A phenylalanine in a loop between helices marks this site on a predicted kinase from Acetanaerobacterium elongatum. Leucines and a methionine extend the nonpolar surface around it, with a tyrosine and several charged residues nearby.

Target sequence: MIPKVKTKSNRRGVNLTMAKAILLCGRISSGKTTYAMKLKNETPAVILSADDLMLTLFDACLGERHNEMVARISRYFCSLSENILAKGLDAVFDFGYWTKQERAEIKQYFTDKALPFELHYIRAPEEARLNRLKARNERLKGSAKREYIIEGELLKKLDARFEEPSPDEVDVYIDNN

Starting minibinder, 76 residues: NEEKEEIKLRIVVDIMQMLLDEAGVKISKEALLDLFRNGSEEERQAWFEKYRKALDEADQVFFEMLHEAFEERRRQ

In silico complex, binder last:
């Protein structure tokens, strides 16, 4: 299923509007990464993936330090995105941004720099998300891919951490049924 | 492979430069690349010890993890 995009040009190589940071928000298996790829195919954009960079830099699961290091990577990506935007490319932040505080902090960064940004909230019904998560976990068990298995108590913990964005936080809704 | 390792090197250097710049320490990216490409482990360790002190405690941990990950890969 391909989520619907409610805004903006698909012209490659030229951004017809001012380049902006696109902050992805959504629960586990809501389709954030698929949506990020869609944006990159439809507009000049760079995807900044926290999990990909963590795995590139550290080769191993960081356990309890994971969130702390993601926060540092977020600072780096914010700094890097200024250069990306200056070149006319959107910067797509493929992060969790699960709490209201986390979303407010990154929005404040771009506000303080007078740089344009949007929050895109990717929604999917719980059953669809659980089915996608099952399929993902099955792929990972049969693969050498370097990604986390998310199930059981870990799933509950991560899902409980998510704070639903209020309507005034959201610039674009993506329904991924 | 060597292209993938070069990309990792450039990212590590970018992050270290950013952390130091935020702490008021201006370091040339070219000088850092040269140190990390061509310097000895002892030279990189001395550089690391000299500059980590400019960072707050949490940023020191991240700085240390980046340094350790780089050195571990070089030994392989």
């Amino acid at each position: 299923m391909i989520p619907k995009v409610k805004t903006k040009s698909n012209r490659r190589g030229v951004n017809l509007t001012m380049a902006k940071a696109i902050l992805l928000c959504g629960r586990i298996s809501s389709g954030k990464t698929t949506y990020a790829m869609k944006l990159k195919n439809e507009t000049p954009a760079v995807i900044l993936s926290a999990d990909d960079l963590m795995l590139t830099l550290f080769d191993a699961c960081l356990g309890e330090r994971h969130n702390e290091m993601v926060a540092r990577i977020s600072r780096y990506f914010c700094s890097l995105s200024e250069n990306i935007l200056a070149k006319g490319l959107d910067a797509v932040f493929d992060f969790g941004y699960w709490t209201k505080q986390e979303r407010a902090e990154i929005k404040q960064y771009f506000t303080d720099k007078a740089l344009p940004f949007e929050l895109h909230y990717i929604r999917a019904p719980e059953e669809a998300r659980l089915n996608r998560l099952k399929a993902r976990n099955e792929r990972l068990k049969g693969s050498a891919k370097r990604e986390y298995i998310i199930e059981g108590e870990l799933l509950k913990k991560l899902d409980a951490r998510f704070e639903e964005p209020s309507p005034d936080e959201v610039d674009v809704y993506i329904d991924n049924n | 492979n060597e292209e993938k390792e070069e990309i990792k090197l450039r990212i590590v250097v970018d992050i270290m430069q950013m952390l130091l710049d935020e702490a008021g320490v201006k370091i040339s990216k070219e000088a850092l690349l040269d140190l990390f490409r061509n310097g000895s482990e002892e030279e990189r360790q001395a550089w690391f010890e000299k500059y980590r002190k400019a960072l707050d405690e949490a940023d020191q941990v991240f700085f240390e993890m980046l340094h350790e990950a780089f050195e571990e890969r070089r030994r392989q």

The binder met the site through helices 1 and 4. All structures and effects on binding described here were computed, and none was measured. Each design added mutations to the working design, the best obtained up to that point.

## Design 1: M18Q and R73K

Binder M18 packed on target R75 and Y76, while binder R73 hydrogen-bonded to the backbone of target T56 and L57 and paired with target D59. For the M18Q/R73K variant, predicted affinity held steady, and the working design was unchanged. Q18 retained the Y76 contact, and K73 kept only the salt bridge. Binder K8 shifted from T56 to L57, which binder I11 also reached, possibly offsetting the losses.

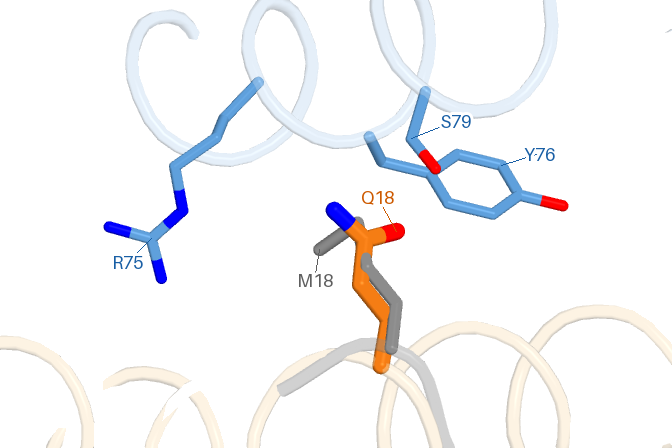
M18Q beside target R75, Y76 and S79, with the old side chain gray, the new one orange and target residues blue. Only one of the repeated predictions is pictured each time, with dashes for its possible hydrogen bonds; the text goes by what most predictions agree on, which may be fewer bonds.

## Design 2: V61R and Q76R

Binder V61 grazed target R65, and binder Q76 had no stable contact. Modelled against the target, this variant showed a gain in affinity and became the working design. R61 formed a salt bridge with target E68, and R76 formed one with target D59. Pairing with these acidic residues probably outweighed the repulsion between R61 and target R65, although neither mutation was tested alone.

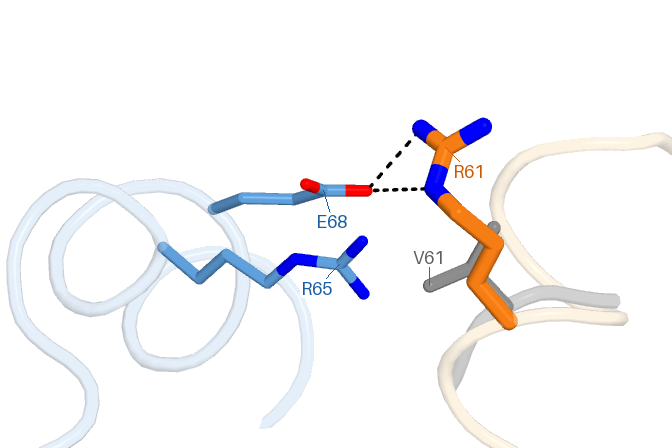
V61R beside target R65 and E68.

## Design 3: D14N and A58L

Binder D14 hydrogen-bonded to and packed on target Y76, and binder A58 lightly touched target E68 and R72. Predicted binding strength was far lower than for the working design, and the mutations were dropped. No reliable pose emerged. Asparagine may accept the tyrosine's hydrogen bond less well than aspartate, or leucine may have been too bulky.

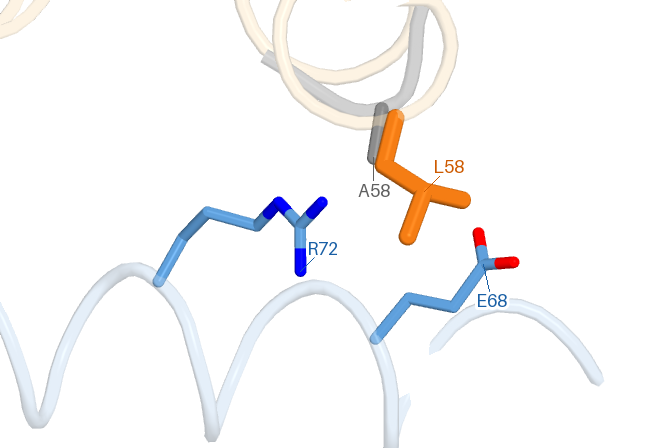
A58L beside target E68 and R72.

## Design 4: I11F and I15W

In helix 1, I11 rested on target L53 and I15 on target Y76. With both replaced, the binder's computed affinity fell sharply, and neither change was kept. The binder could not be placed with confidence. The aromatic rings preserved nonpolar character but may have needed more room than the isoleucines had occupied.

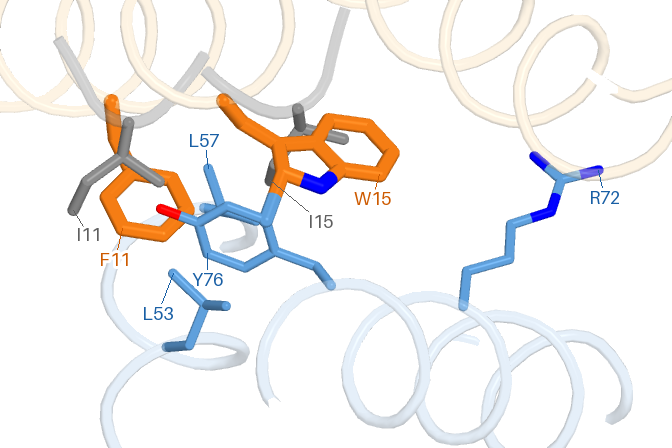
I11F and I15W among target L53, L57, R72 and Y76.

## Design 5: I15P and A58I

These mutations replaced binder I15, which packed on target Y76, and binder A58, at the edge of target E68 and R72. The variant was predicted to bind much less strongly than the working design and was set aside. Its position on the target was uncertain. Proline lacks the backbone hydrogen needed within a helix and could have distorted helix 1, while isoleucine added bulk at position 58.

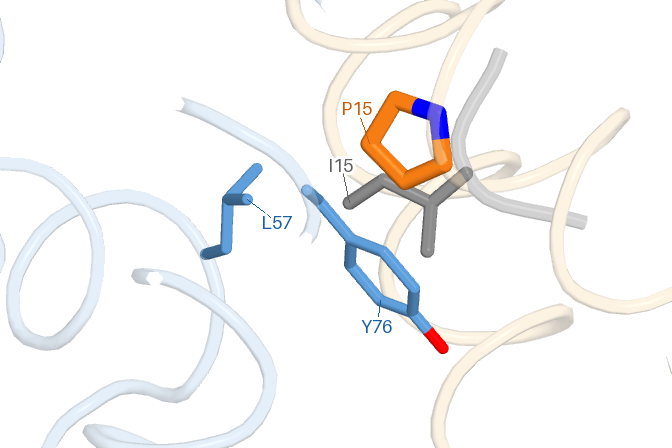
I15P beside target L57 and Y76.

## Design 6: E22A and L66F

Binder E22 formed a salt bridge with target R75, and binder L66 packed on target L57 and F58. In silico, affinity declined steeply relative to the working design, which was retained. There was no dependable model of the complex. Alanine could not pair with R75, and phenylalanine may have crowded the nonpolar patch, but the two effects could not be separated.

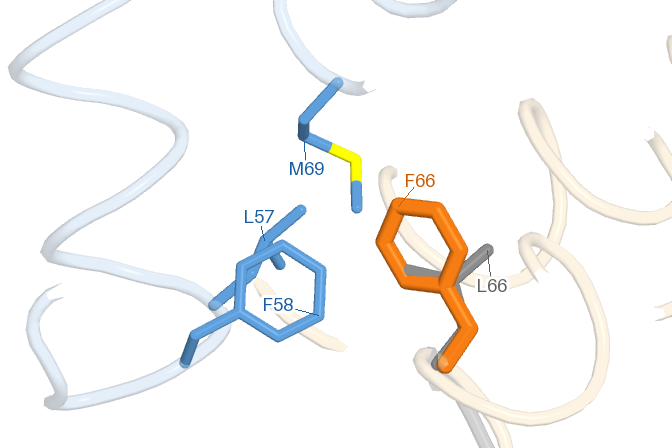
L66F beside target L57, F58 and M69.

## Design 7: D14Q and M18T

Binder D14 and M18 both contacted target Y76, and M18 also reached target R75 and S79. For this variant, predicted affinity dropped greatly, and the pair was discarded. No pose was well defined. A longer, neutral residue at 14 and a short, branched one at 18 may together have loosened the fit around the tyrosine.

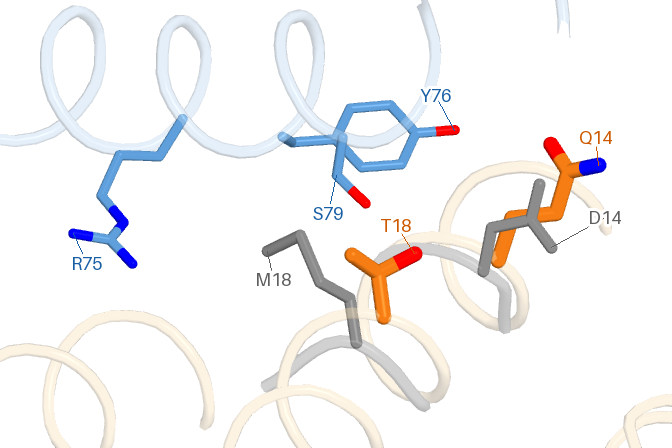
M18T and D14Q beside target R75, Y76 and S79.

## Design 8: D14Q and M65K

Binder D14 supplied the hydrogen bond to target Y76, while binder M65 lay against target F58, L62 and M69. Assessed computationally, the variant showed a large loss in affinity and was not kept. Its binding mode was unresolved. Lysine would bring a charge onto nonpolar residues and close to target R65, though D14Q, shared with design 7, could also have been responsible.

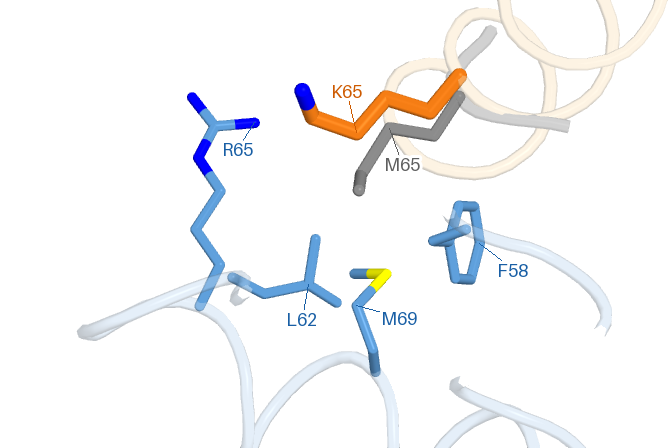
M65K, laid onto the working design's pose, with target F58, L62, R65 and M69.

## Design 9: K8A and R73K

Binder K8 packed on target T56, and binder R73 hydrogen-bonded to the backbone of target L57. Modelled binding strength was lower than for the working design, so both residues were retained. A8 only brushed T56 and L57, and binder L66 lost its contact with L57. K73 bonded to the T56 backbone and paired with target D59. Because R73K had been tolerated in design 1, reduced packing was a plausible but unproven cause.

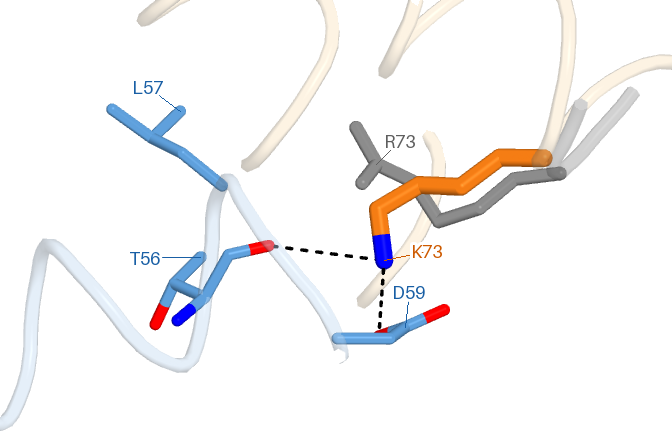
R73K beside target T56, L57 and D59.

## Design 10: E22W and M65H

Binder E22 paired with target R75, and binder M65 covered target F58, L62 and M69. Where these mutations were made, predicted affinity fell a long way, and the working design stood. No credible pose was found. Tryptophan removed the charge facing R75, and the rigid, polar histidine ring may have fitted poorly where flexible methionine had been.

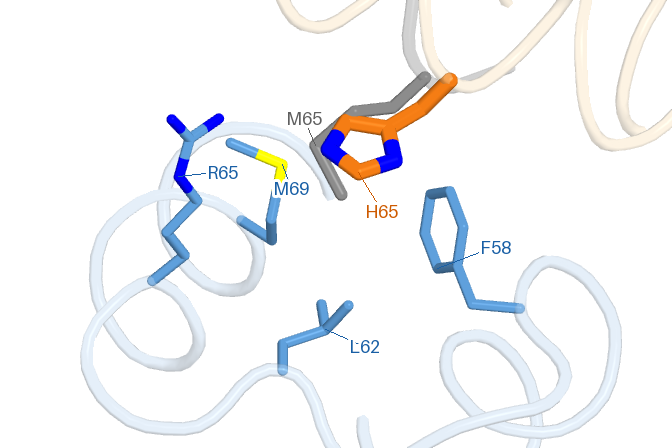
M65H, laid onto the working design's pose, with target F58, L62, R65 and M69.

## Design 11: M18Y and A58G

Binder M18 packed on target R75, Y76 and S79, while binder A58 made only slight contact with target E68 and R72. The variant was predicted to bind much more strongly and became the working design. Y18 packed on Y76 and S79, and the backbone of G58 hydrogen-bonded to R72. The aromatic ring may have suited Y76, and removing the methyl group may have let R72 approach, but neither effect was isolated. The gain came despite loss of the salt bridge from binder E22 to R75, and despite binder R61 now lying near R72.

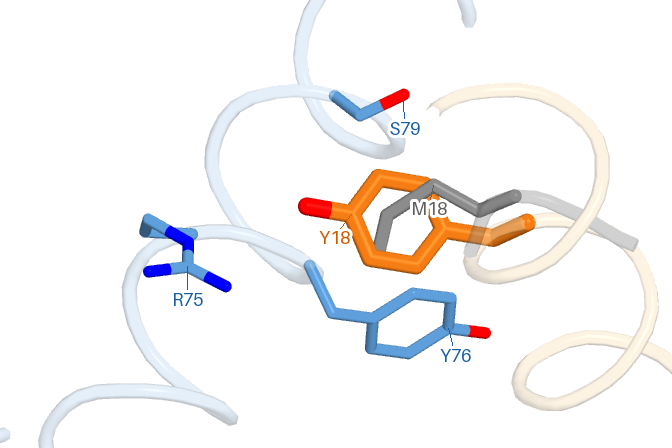
M18Y beside target R75, Y76 and S79.

## Design 12: M65D and R73K

Binder M65 packed on target F58, L62, R65 and M69, and binder R73 bonded to the backbone of target T56. Computed affinity declined relative to the working design, and the mutations were not adopted. D65 still touched F58 and M69 and formed a salt bridge with R65, but it lost L62. K73 merely grazed target D59, while binder K8 and I11 settled on target L57. The new charge pair apparently did not make up for the lost packing and backbone bond.

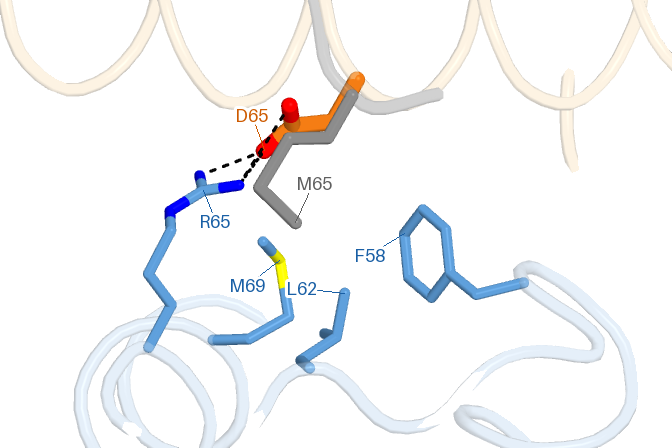
M65D among target F58, L62, R65 and M69.

## Design 13: I15K and G58N

Binder I15 packed on target L57 and Y76, and the backbone of binder G58 bonded to target R72. For this variant, predicted affinity declined severely, and it was abandoned. The complex could not be modelled reliably. Lysine placed a charge at a nonpolar contact, and asparagine, like leucine and isoleucine before it, may have been too large for position 58.

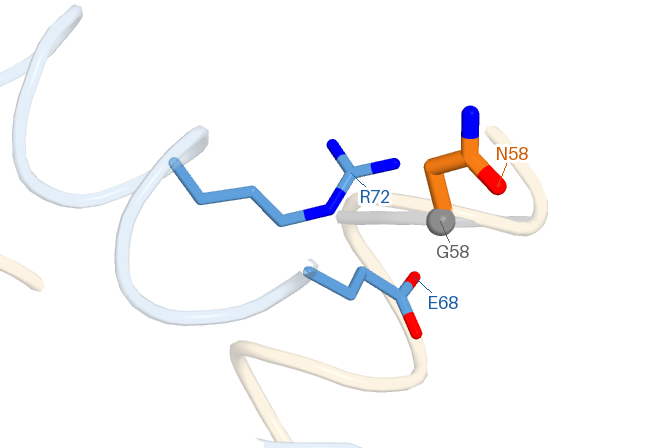
G58N, laid onto the working design's pose, with target E68 and R72.

## Design 14: F62E and A69G

Binder F62 packed against target F58, M69 and R72, and binder A69 also touched F58. Modelled against the target, the variant showed a major loss in affinity and was rejected. No convincing pose remained. Both mutations removed nonpolar surface facing target F58, and glycine may also have destabilized helix 4.

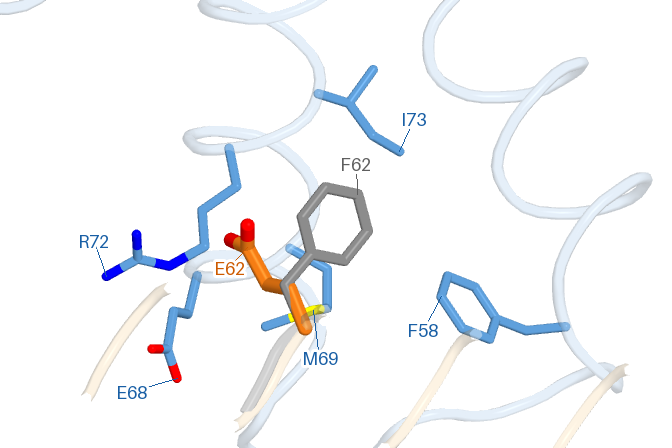
F62E, laid onto the working design's pose, with target F58, E68, M69, R72 and I73.

## Design 15: D59E and F62G

Binder D59 formed a salt bridge with target R72, on which binder F62 also packed, along with target F58 and M69. Expected binding strength was much lower than for the working design, which stayed in place. The binder's placement was again uncertain. D59E preserved the charge, so removal of the aromatic ring seemed the likelier cause, although this was not tested separately.

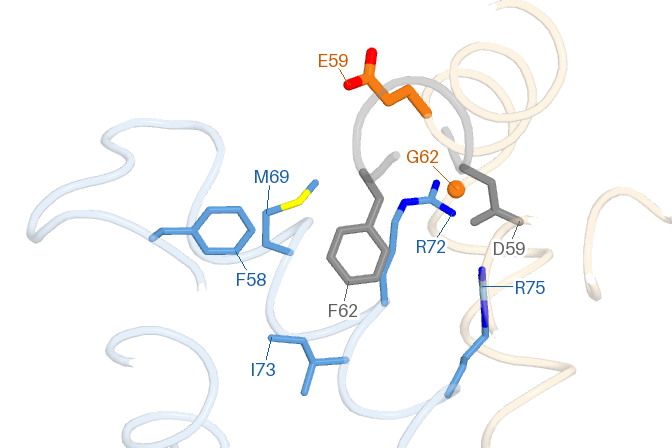
F62G and D59E, laid onto the working design's pose, with target F58, M69, R72, I73 and R75.

## Design 16: R61E and M65D

Binder R61 paired with target E68 while lying near target R65 and R72, and binder M65 packed on target F58, L62, R65 and M69. With these mutations, predicted affinity dropped steeply, and neither was carried forward. E61 and D65 formed salt bridges with R72 and R65, respectively, but E61 sat near the like charge of E68. Binder D59 lost its bridge to R72, and binder I11 replaced I15 on target L57. The loss exceeded that of design 12, which shared M65D, suggesting that reversing the charge at 61 was costly.

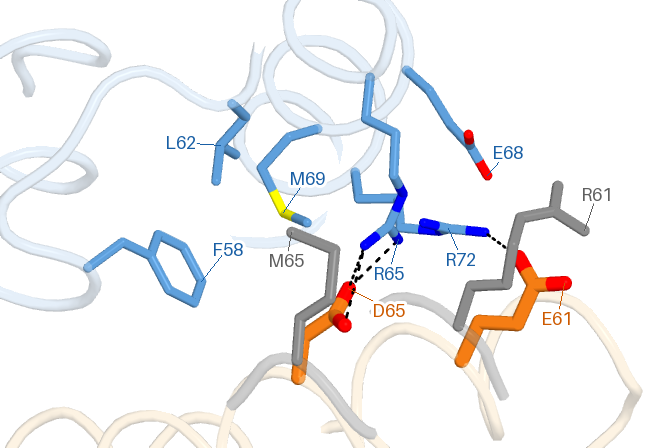
M65D and R61E among target F58, L62, R65, E68, M69 and R72.

## Design 17: F62M and R73N

Binder F62 contacted target F58, M69 and R72, and binder R73 bonded to the backbone of target T56. The variant was predicted to bind less strongly than the working design and was not taken up. M62 kept M69 and R72 but lost F58, and N73 made no lasting contact. Methionine probably replaced the ring only in part, and asparagine may have been too short to reach T56.

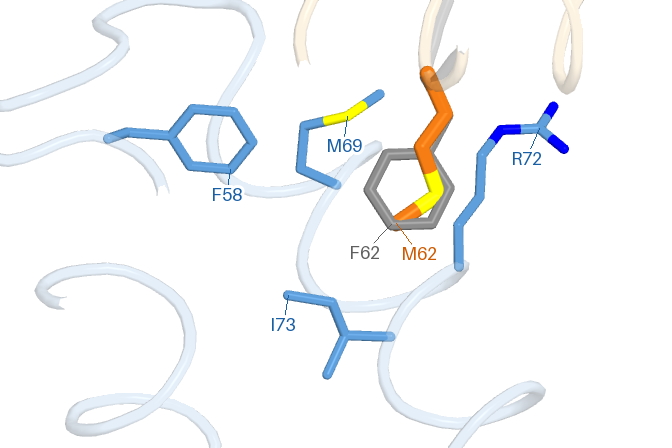
F62M among target F58, M69, R72 and I73.

## Final design and requirements of the site

Design 11 was the best overall, carrying M18Y, A58G, V61R and Q76R. Its predicted binding was far stronger than that of the starting binder, and its interface was modelled with confidence.

Final sequence: NEEKEEIKLRIVVDIMQYLLDEAGVKISKEALLDLFRNGSEEERQAWFEKYRKALDEGDQRFFEMLHEAFEERRRR

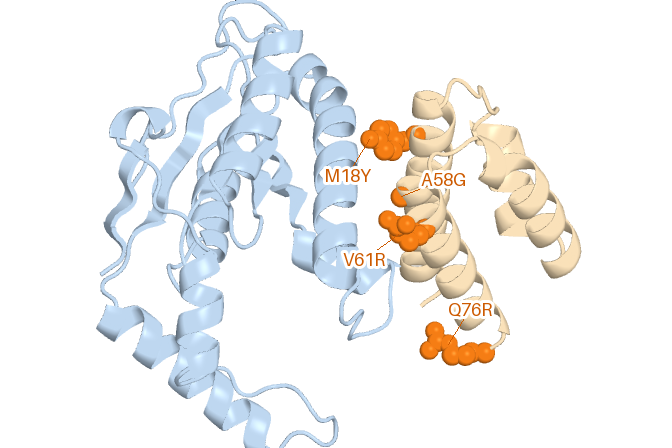
The final complex, with the target pale blue, the binder pale orange and side chains that differ from the start as orange spheres.

Because mutations came in pairs, preferences at single positions remained inferences. The predictions favored nonpolar cover around target F58, supplied by an aromatic ring at binder position 62, methionine at 65, leucine at 66 and alanine at 69. Around target Y76, they favored aspartate at binder position 14, isoleucine at 15 and tyrosine at 18.

At the polar edge, they favored binder G58 and D59 facing target R72, binder R61 paired with target E68, and the long binder residues K8 and R73 reaching target T56. The salt bridges from binder E22 and R76 were absent from the final interface and appeared less central. The predictions argued against charges at binder positions 15, 62 and 65, an acid at 61, larger residues at 58, added bulk at 11, 15 or 66, and proline within helix 1.